Side-chain swaps in a minibinder against arsenate reductase

The target was arsenate reductase (glutaredoxin) from Gammaproteobacteria.

Target sequence: MVDRTMRVEIWHRPTCSNSRGALEIILEAGIEPVIVDYVNNPPDKTRLKKAIKDAGLRVRDAIRSKEPEYQAQGLDDPTLSDDALLQAMVRTPKLINRPFVFTAKGTRLCRPPETVLEIL

Starting binder: SFFLRLARELERYGMRETARAFRRLARRPPSPREMYRAMDLLYRLFSDERVRRLAFQIFLDAWDERRRQ

The predicted pose of the binder on its target:
């Protein structure tokens, strides 16, 4: 049984099917999450780095390579450091892959959306 | 007030029939799902990024007010 009073936070992008799907699962569970427009209110570098680490990802696993800014900023260069990638993501928040979801049980990048169930 | 806020901004963008529809929906407080569905509908119906961003901002403001209860 899901605790409907659990604090859940989702970094949401309405144009993203995974982000919509994860949010819909949260809402169907009876939870009203904190919804963050991370593109217009981005995390700082420290928060982003922690989210990626807590999700069990490498920094490069968290970059959305489909964004035009990925190629425009030359981010496909494998010699770029994690710090350079994090700085680019904070500077251009559309590059942050989505949705990150945070609960007391953990952090996940919910791709596919059903991944959110692991932490509800 | 959520649907009324949407209606007000839609009128400013010249979308009078859509705004009128949202005013009719504003007769009672919306459920969380109704709020989400309205924002999602506007995102799907309108490709204008200013309308989309505004719809999301209005949704988030109302959502956060609701949660701060």
């Amino acid at each position: 049984m899901v605790d409907r009073t659990m604090r859940v936070e989702i970094w949401h992008r309405p144009t993203c099917s995974n982000s919509r799907g994860a949010l819909e699962i949260i809402l169907e569970a009876g939870i009203e999450p904190v919804i963050v427009d991370y593109v217009n209110n981005p995390p700082d570098k420290t928060r982003l780095k922690k989210a990626i680490k807590d999700a069990g990802l490498r920094v490069r696993d968290a970059i959305r390579s489909k964004e035009p800014e990925y190629q425009a900023q030359g981010l496909d260069d494998p010699t770029l450091s994690d710090d350079a990638l994090l700085q680019a993501m904070v500077r251009t928040p559309k590059l942050i892959n989505r949705p990150f979801v945070f609960t007391a049980k953990g952090t996940r990048l919910c791709r596919p959306p059903e991944t959110v169930l692991e932490i509800l | 007030s959520f649907f009324l806020r949407l209606a007000r901004e839609l009128e400013r963008y010249g979308m009078r029939e859509t705004a009128r529809a949202f005013r009719r929906l504003a007769r009672r407080p919306p459920s969380p799902r109704e709020m989400y569905r309205a924002m999602d509908l506007l995102y799907r119906l309108f490709s204008d990024e200013r309308v989309r961003r505004l719809a999301f901002q209005i949704f988030l403001d109302a959502w956060d007010e609701r949660r701060r209860q």

All structures and effects on binding described here were computed, not measured.

The first variant combined R33I, R44Y and F56N. The binder's Arg33 had grazed target Glu28, Arg44 had sat near the like-charged target Arg20, and Phe56, in helix 4, had covered target His12, Pro14, Ile35 and Asp37. It was predicted to be a far weaker binder than the starting design, which remained the template for further swaps. No reliable pose emerged, but replacing a broad ring with a small amide probably sacrificed important packing.

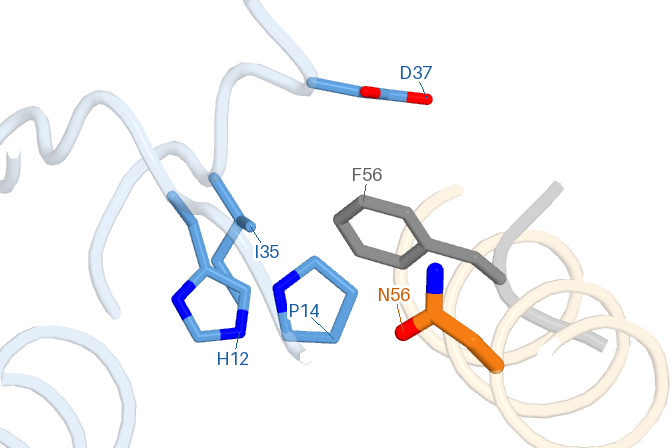
F56N beside target His12, Pro14, Ile35 and Asp37, with the old side chain gray, the new one orange and target residues blue. Each close-up shows one of several predicted models, with close polar atoms joined by dashes; the description keeps to bonds found in a majority of the models.

Next came L10A in helix 1, with M15E and F46I in loops, all at positions without steady target contact. Predicted affinity stood above that of the template, and this variant replaced it. The new residues made no steady contact either, and a few interactions elsewhere disappeared, including that of binder Phe56 with target Ile35. The contacts did not explain the gain.

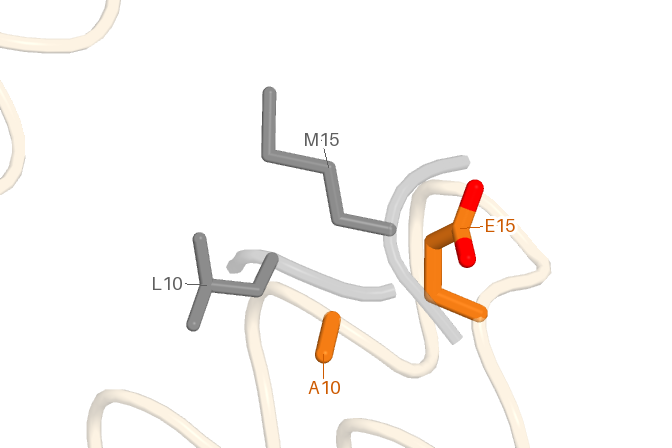
L10A and M15E, with no target residue near enough to draw.

P32A and F56E altered a helix 3 proline resting against target Glu32 and the ring over target His12, Pro14 and Asp37. The prediction was sharply reduced binding. The pose shifted, and although binder Ala32 kept its partner, Glu56 touched only target Pro14. A carboxylate likely suited neither that nonpolar ring nor the nearby aspartate.

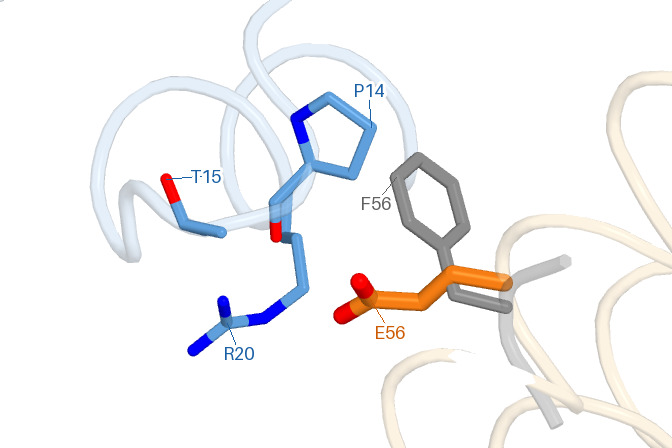
F56E near target Pro14, Thr15 and Arg20, with the old binder laid onto the new pose.

D40N, F56V and F59M changed an aspartate that brushed target Arg20, the ring on target Pro14, and another ring on target Ile35. The computed verdict was strongly unfavorable, and the binder could not be placed with confidence. Valine is hydrophobic but short, so lost reach at position 56 was one possible cause.

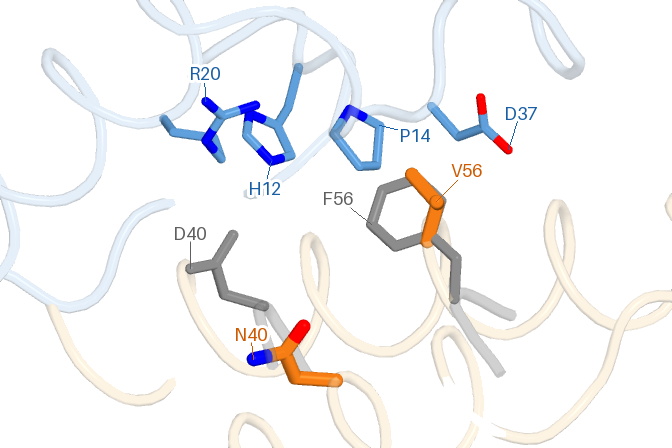
F56V and D40N laid onto the earlier pose, near target His12, Pro14, Arg20 and Asp37.

Another variant carried P32H, F56H, W63V and R67Q. Binder Pro32 and Phe56 had met the target around Glu32 and Pro14, respectively. Binder Trp63 had lain against target Leu27, Glu32 and Ile35, and both it and binder Arg67 had hydrogen-bonded to the target's backbone. With these swaps, the modelled interaction weakened greatly, leaving no dependable pose. Valine lacks both the surface and the ring NH of tryptophan, which may have contributed.

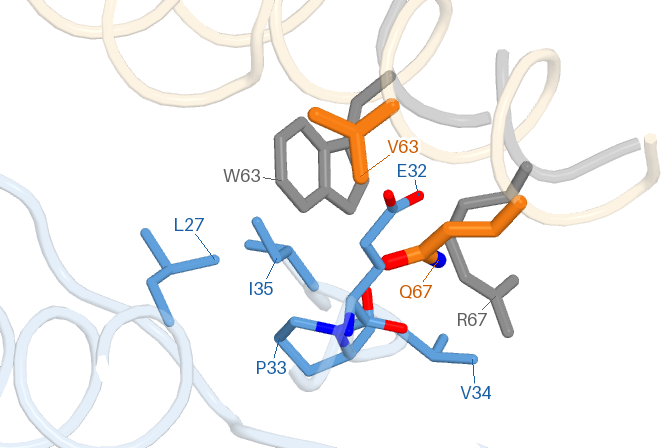
R67Q and W63V laid onto the earlier pose, near target Leu27 and Glu32 through Ile35.

F2L, Y43R and R66A replaced a phenylalanine with no steady contact, a tyrosine on target Pro14 and Thr15, and an arginine salt-bridged to target Glu32. Set against the template, this was a much weaker binder in the prediction. Its placement was uncertain, though losing an aromatic contact and a charge pair together offered a plausible reason.

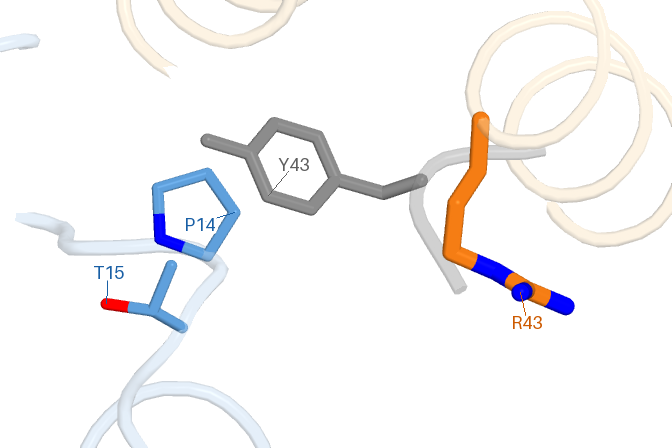
Y43R laid onto the earlier pose, beside target Pro14 and Thr15.

R33W, D40L, R66L and R67M made charged positions hydrophobic. Binder Arg33 had touched target Glu28, Asp40 had skimmed target Arg20, and Arg66 and Arg67 had held the loop around target Glu32. The variant was predicted to bind far more weakly. It adopted a different pose, with binder Trp33 on target Leu27 and Ile35, Leu40 against the target's helix, Met67 on target Asp37 and Leu66 free. The new packing apparently could not replace the original polar contacts.

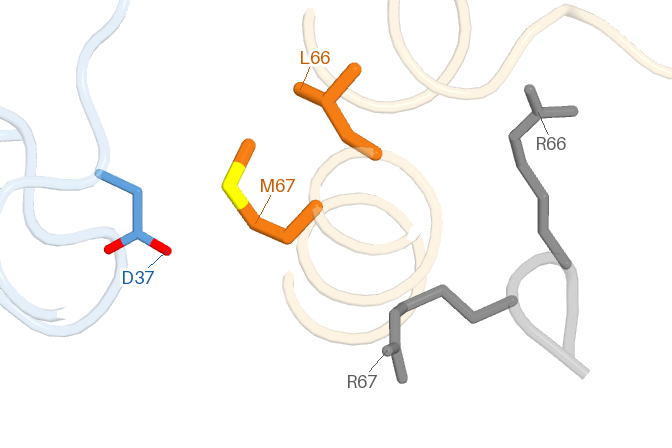
R67M and R66L with target Asp37, the old binder laid onto the new pose.

F56N returned alongside R67I. The phenylalanine had covered target His12, Pro14 and Asp37, while the arginine had lain along target Glu32 to Val34, bonding to the backbone. Predicted affinity fell far below the template's. Binder Asn56 retained only target Pro14, and Ile67 only target Glu32, without the hydrogen bond. Both replacements seemed too short to preserve the fit.

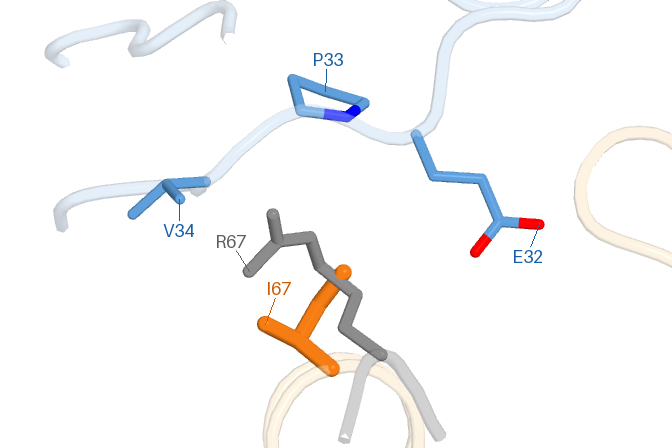
R67I beside target Glu32, Pro33 and Val34.

P32R, Y36F, D40E and R67K came next. Binder Tyr36 had rested on target Leu23, Glu24 and Leu27, Asp40 had just reached target Arg20, and the other two had met target Glu32. The predicted call was essentially no change, so the template stayed. Binder Arg32 and Glu40 formed salt bridges with target Glu32 and Arg20, respectively. Binder Phe36 contacted target Leu23, Leu27 and Ile35, and Lys67 bonded to the backbone of target Pro33. Conservative chemistry probably preserved the fit, while added salt bridges often earn little because water competes for the charges.

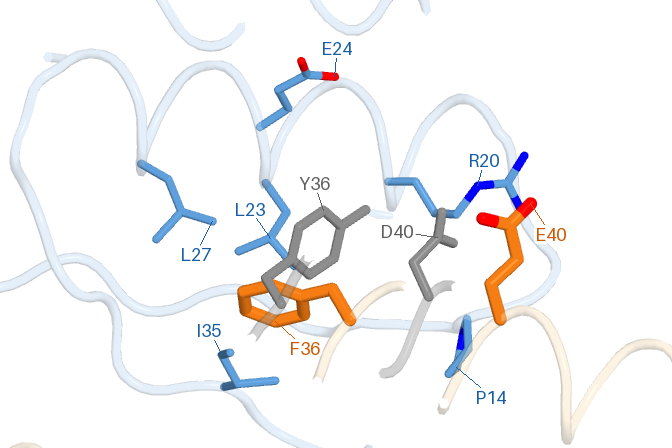
Y36F and D40E among target Pro14, Arg20, Leu23, Glu24, Leu27 and Ile35.

Y36E, D40N, W63F and R67N altered two residues facing the target helix that carries Arg20 and two bonded to the backbone of target Glu32 and Pro33. The computed verdict was heavily unfavorable, with no trustworthy pose. Glutamate would bring charge against the target's leucines, and phenylalanine cannot donate tryptophan's hydrogen bond, so either could have hurt.

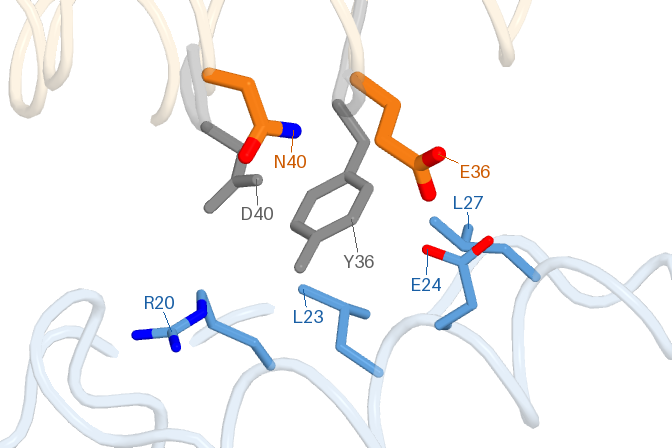
Y36E and D40N laid onto the earlier pose, near target Arg20, Leu23, Glu24 and Leu27.

P32A, M39E, L41R and F56W were tried together. Binder Met39 and Leu41 had lacked steady contacts, Pro32 had touched target Glu32, and Phe56 had covered target His12, Pro14 and Asp37. Once they were introduced, the modelled interaction strengthened, and this became the template. Binder Trp56 lay on target His12, Pro14 and Ile35, and Glu39 paired with target Arg20. Binder Ala32 kept the proline's contact, Arg41 made no steady one, and Arg37 gained a salt bridge to target Glu28. The larger ring and better charge matching may both have helped.

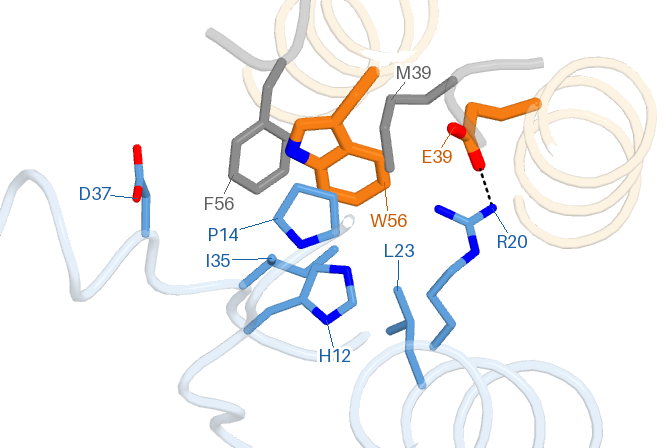
F56W and M39E among target His12, Pro14, Arg20, Leu23, Ile35 and Asp37.

R33Y and W56F exchanged an arginine now salt-bridged and hydrogen-bonded to target Glu28, and the new tryptophan on target Pro14. Against the updated template, the variant was a weaker predicted binder. Binder Tyr33 leaned on target Leu27 and Glu28 without those bonds, Phe56 traded target Ile35 for Asp37, and binder Arg37 lost its salt bridge. Either the smaller ring or the lost charge pairs could have been responsible.

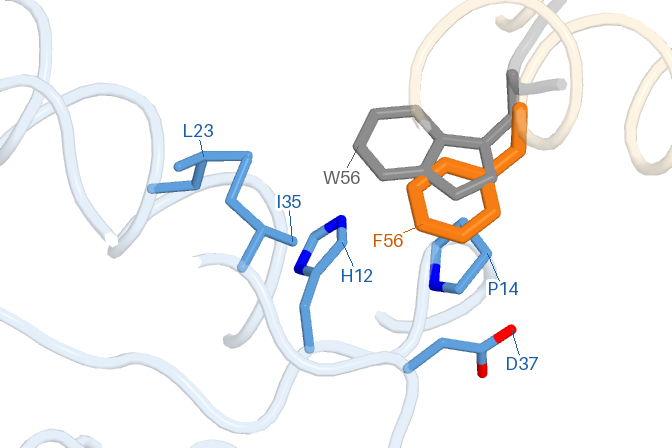
W56F near target His12, Pro14, Leu23, Ile35 and Asp37.

W56F and W63Y changed both interface tryptophans, one on target His12, Pro14 and Ile35, the other on target Leu27, Glu32, Pro33 and Ile35. This variant was computed to be a far weaker binder. Binder Tyr63 kept the backbone hydrogen bond but packed only against target Ile35, while Phe56 again moved to target Asp37 and binder Glu39 lost its salt bridge. This suggested that position 63 needed ring area as well as a donor.

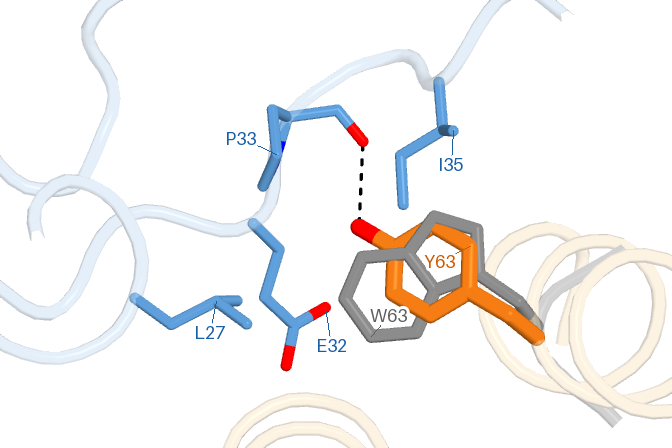
W63Y beside target Leu27, Glu32, Pro33 and Ile35.

Y13R, R33L, D40R and W56Y followed. Binder Tyr13 had no steady partner, Arg33 and Asp40 had paired with target Glu28 and Arg20, and Trp56 had covered the patch around target Pro14. Expected affinity stood far below the template's. Binder Arg40 now confronted target Arg20, which also lost its bridge to binder Glu39. Binder Tyr56 slid to target Pro14 and Thr15, and Leu33 touched target Leu27. Charge repulsion and the displaced ring were the likeliest costs.

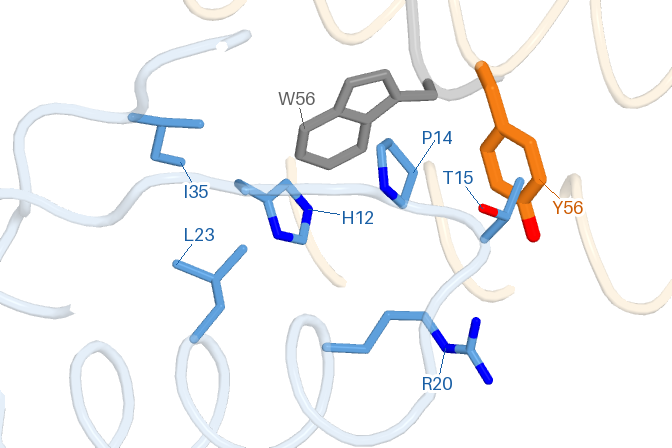
W56Y among target His12, Pro14, Thr15, Arg20, Leu23 and Ile35.

F2D, R33L and D40Q replaced a helix 1 residue without steady contact and the salt-bridge partners of target Glu28 and Arg20. The prediction was greatly reduced binding, and no pose was convincing. Neutralizing position 40 may have mattered, or aspartate may have unsettled the binder's own packing.

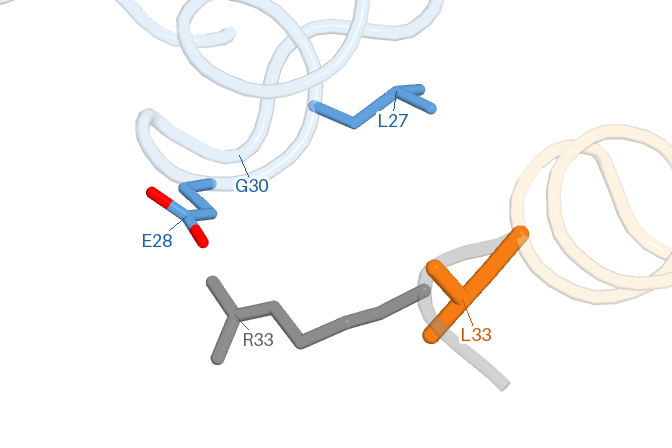
R33L near target Leu27, Glu28 and Gly30.

A32R, E39Q, W56Q and F59L changed residues that had met the target at Glu32, Arg20, the Pro14 patch and Ile35, respectively. The modelled verdict was strongly unfavorable. Without a reliable pose the cause stayed uncertain, but the glutamines removed both a negative charge and a large ring that had probably supported the interface.

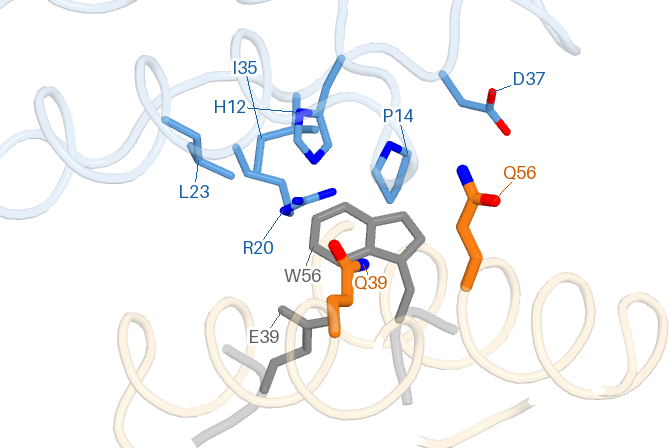
W56Q and E39Q among target His12, Pro14, Arg20, Leu23, Ile35 and Asp37.

R33L was then paired with R50E. Binder Arg33 had bonded to target Glu28, whereas binder Arg50, in helix 4, had no steady contact. With these swaps the predicted interaction strengthened, and the variant became the template. Binder Leu33 nestled against target Leu27 and Glu28, Arg37 added a salt bridge to target Glu24, and binder Glu50 found no steady partner. Leucine packing may have helped, as may the lower positive charge, but the two were not separated. Evidently R33L need not have been the problem in the earlier variants carrying it.

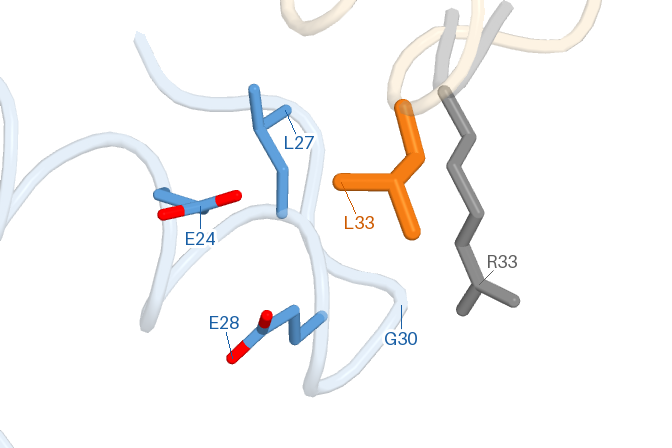
R33L beside target Glu24, Leu27, Glu28 and Gly30.

D40W, W56Q and R67W replaced an aspartate paired with target Arg20, the ring on target His12 and Pro14, and the arginine bonded to the backbone of target Glu32. Compared with the template, this was a far weaker predicted binder, with no settled pose. Adding tryptophans elsewhere apparently did not make up for the interactions removed.

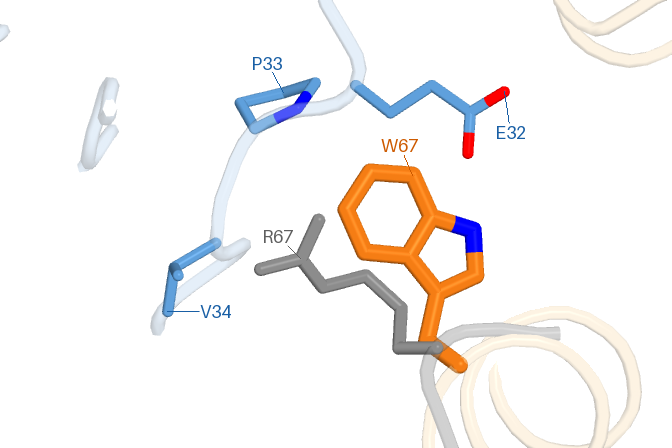
R67W laid onto the earlier pose, near target Glu32, Pro33 and Val34.

Y43L and W56F changed the tyrosine on target Thr15 and Arg20 and the tryptophan on target His12 and Pro14. The variant was predicted to bind much more weakly. Binder Leu43 touched target Pro14 instead, and Phe56 kept the tryptophan's partners while adding target Asp37. Target Arg20 lost its bridge to binder Glu39 and lay near binder Arg44, suggesting that the larger rings had helped keep the charges aligned.

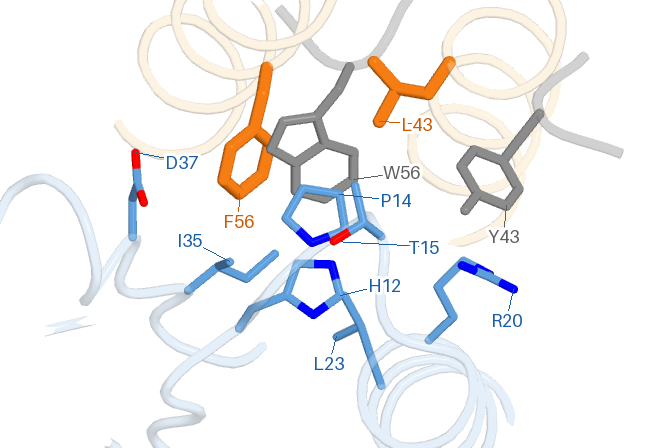
W56F and Y43L among target His12, Pro14, Thr15, Arg20, Leu23, Ile35 and Asp37.

The best design overall carried L10A, M15E, P32A, R33L, M39E, L41R, F46I, R50E and F56W. It was predicted to bind far better than the start, with a confidently modelled interface.

Final binder: SFFLRLAREAERYGERETARAFRRLARRPPSALEMYRAEDRLYRLISDEEVRRLAWQIFLDAWDERRRQ

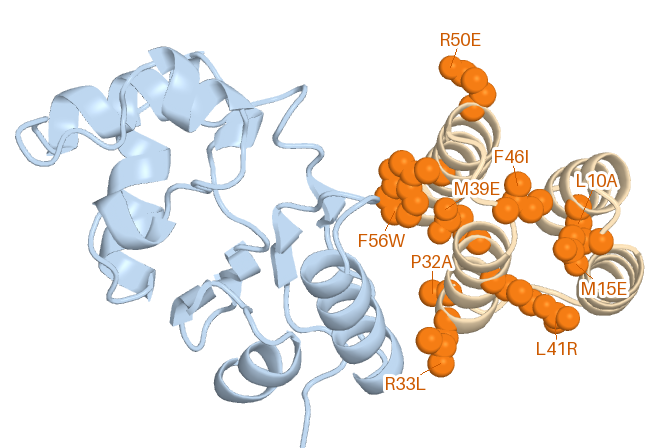
The final complex, with the target pale blue, the binder pale orange and side chains that differ from the start as orange spheres.

Because swaps always came in groups, the preferences at single positions remained inferences. On binder helix 4, the predictions favored large aromatics: Trp56 over target His12 and Pro14, Phe59 on target Ile35, and Trp63 spanning target Leu27 and Ile35 while bonding to the backbone of target Pro33. Binder Arg66 and Arg67 held the side chain and backbone of target Glu32, with lysine apparently tolerated at 67.

On helix 3, they favored a ring at 36 and leucine at 33 against the target's helix, and tyrosine at 43 against target Thr15 and Arg20. Complementary charges surrounded this packing, with acids at 39 and 40 for target Arg20 and arginine at 37 for target Glu24 and Glu28. The predictions argued against small or polar residues at 56, smaller side chains at 63, loss of the ring at 36 or 43, uncharged replacements at 40 or 67, and positive charge facing target Arg20.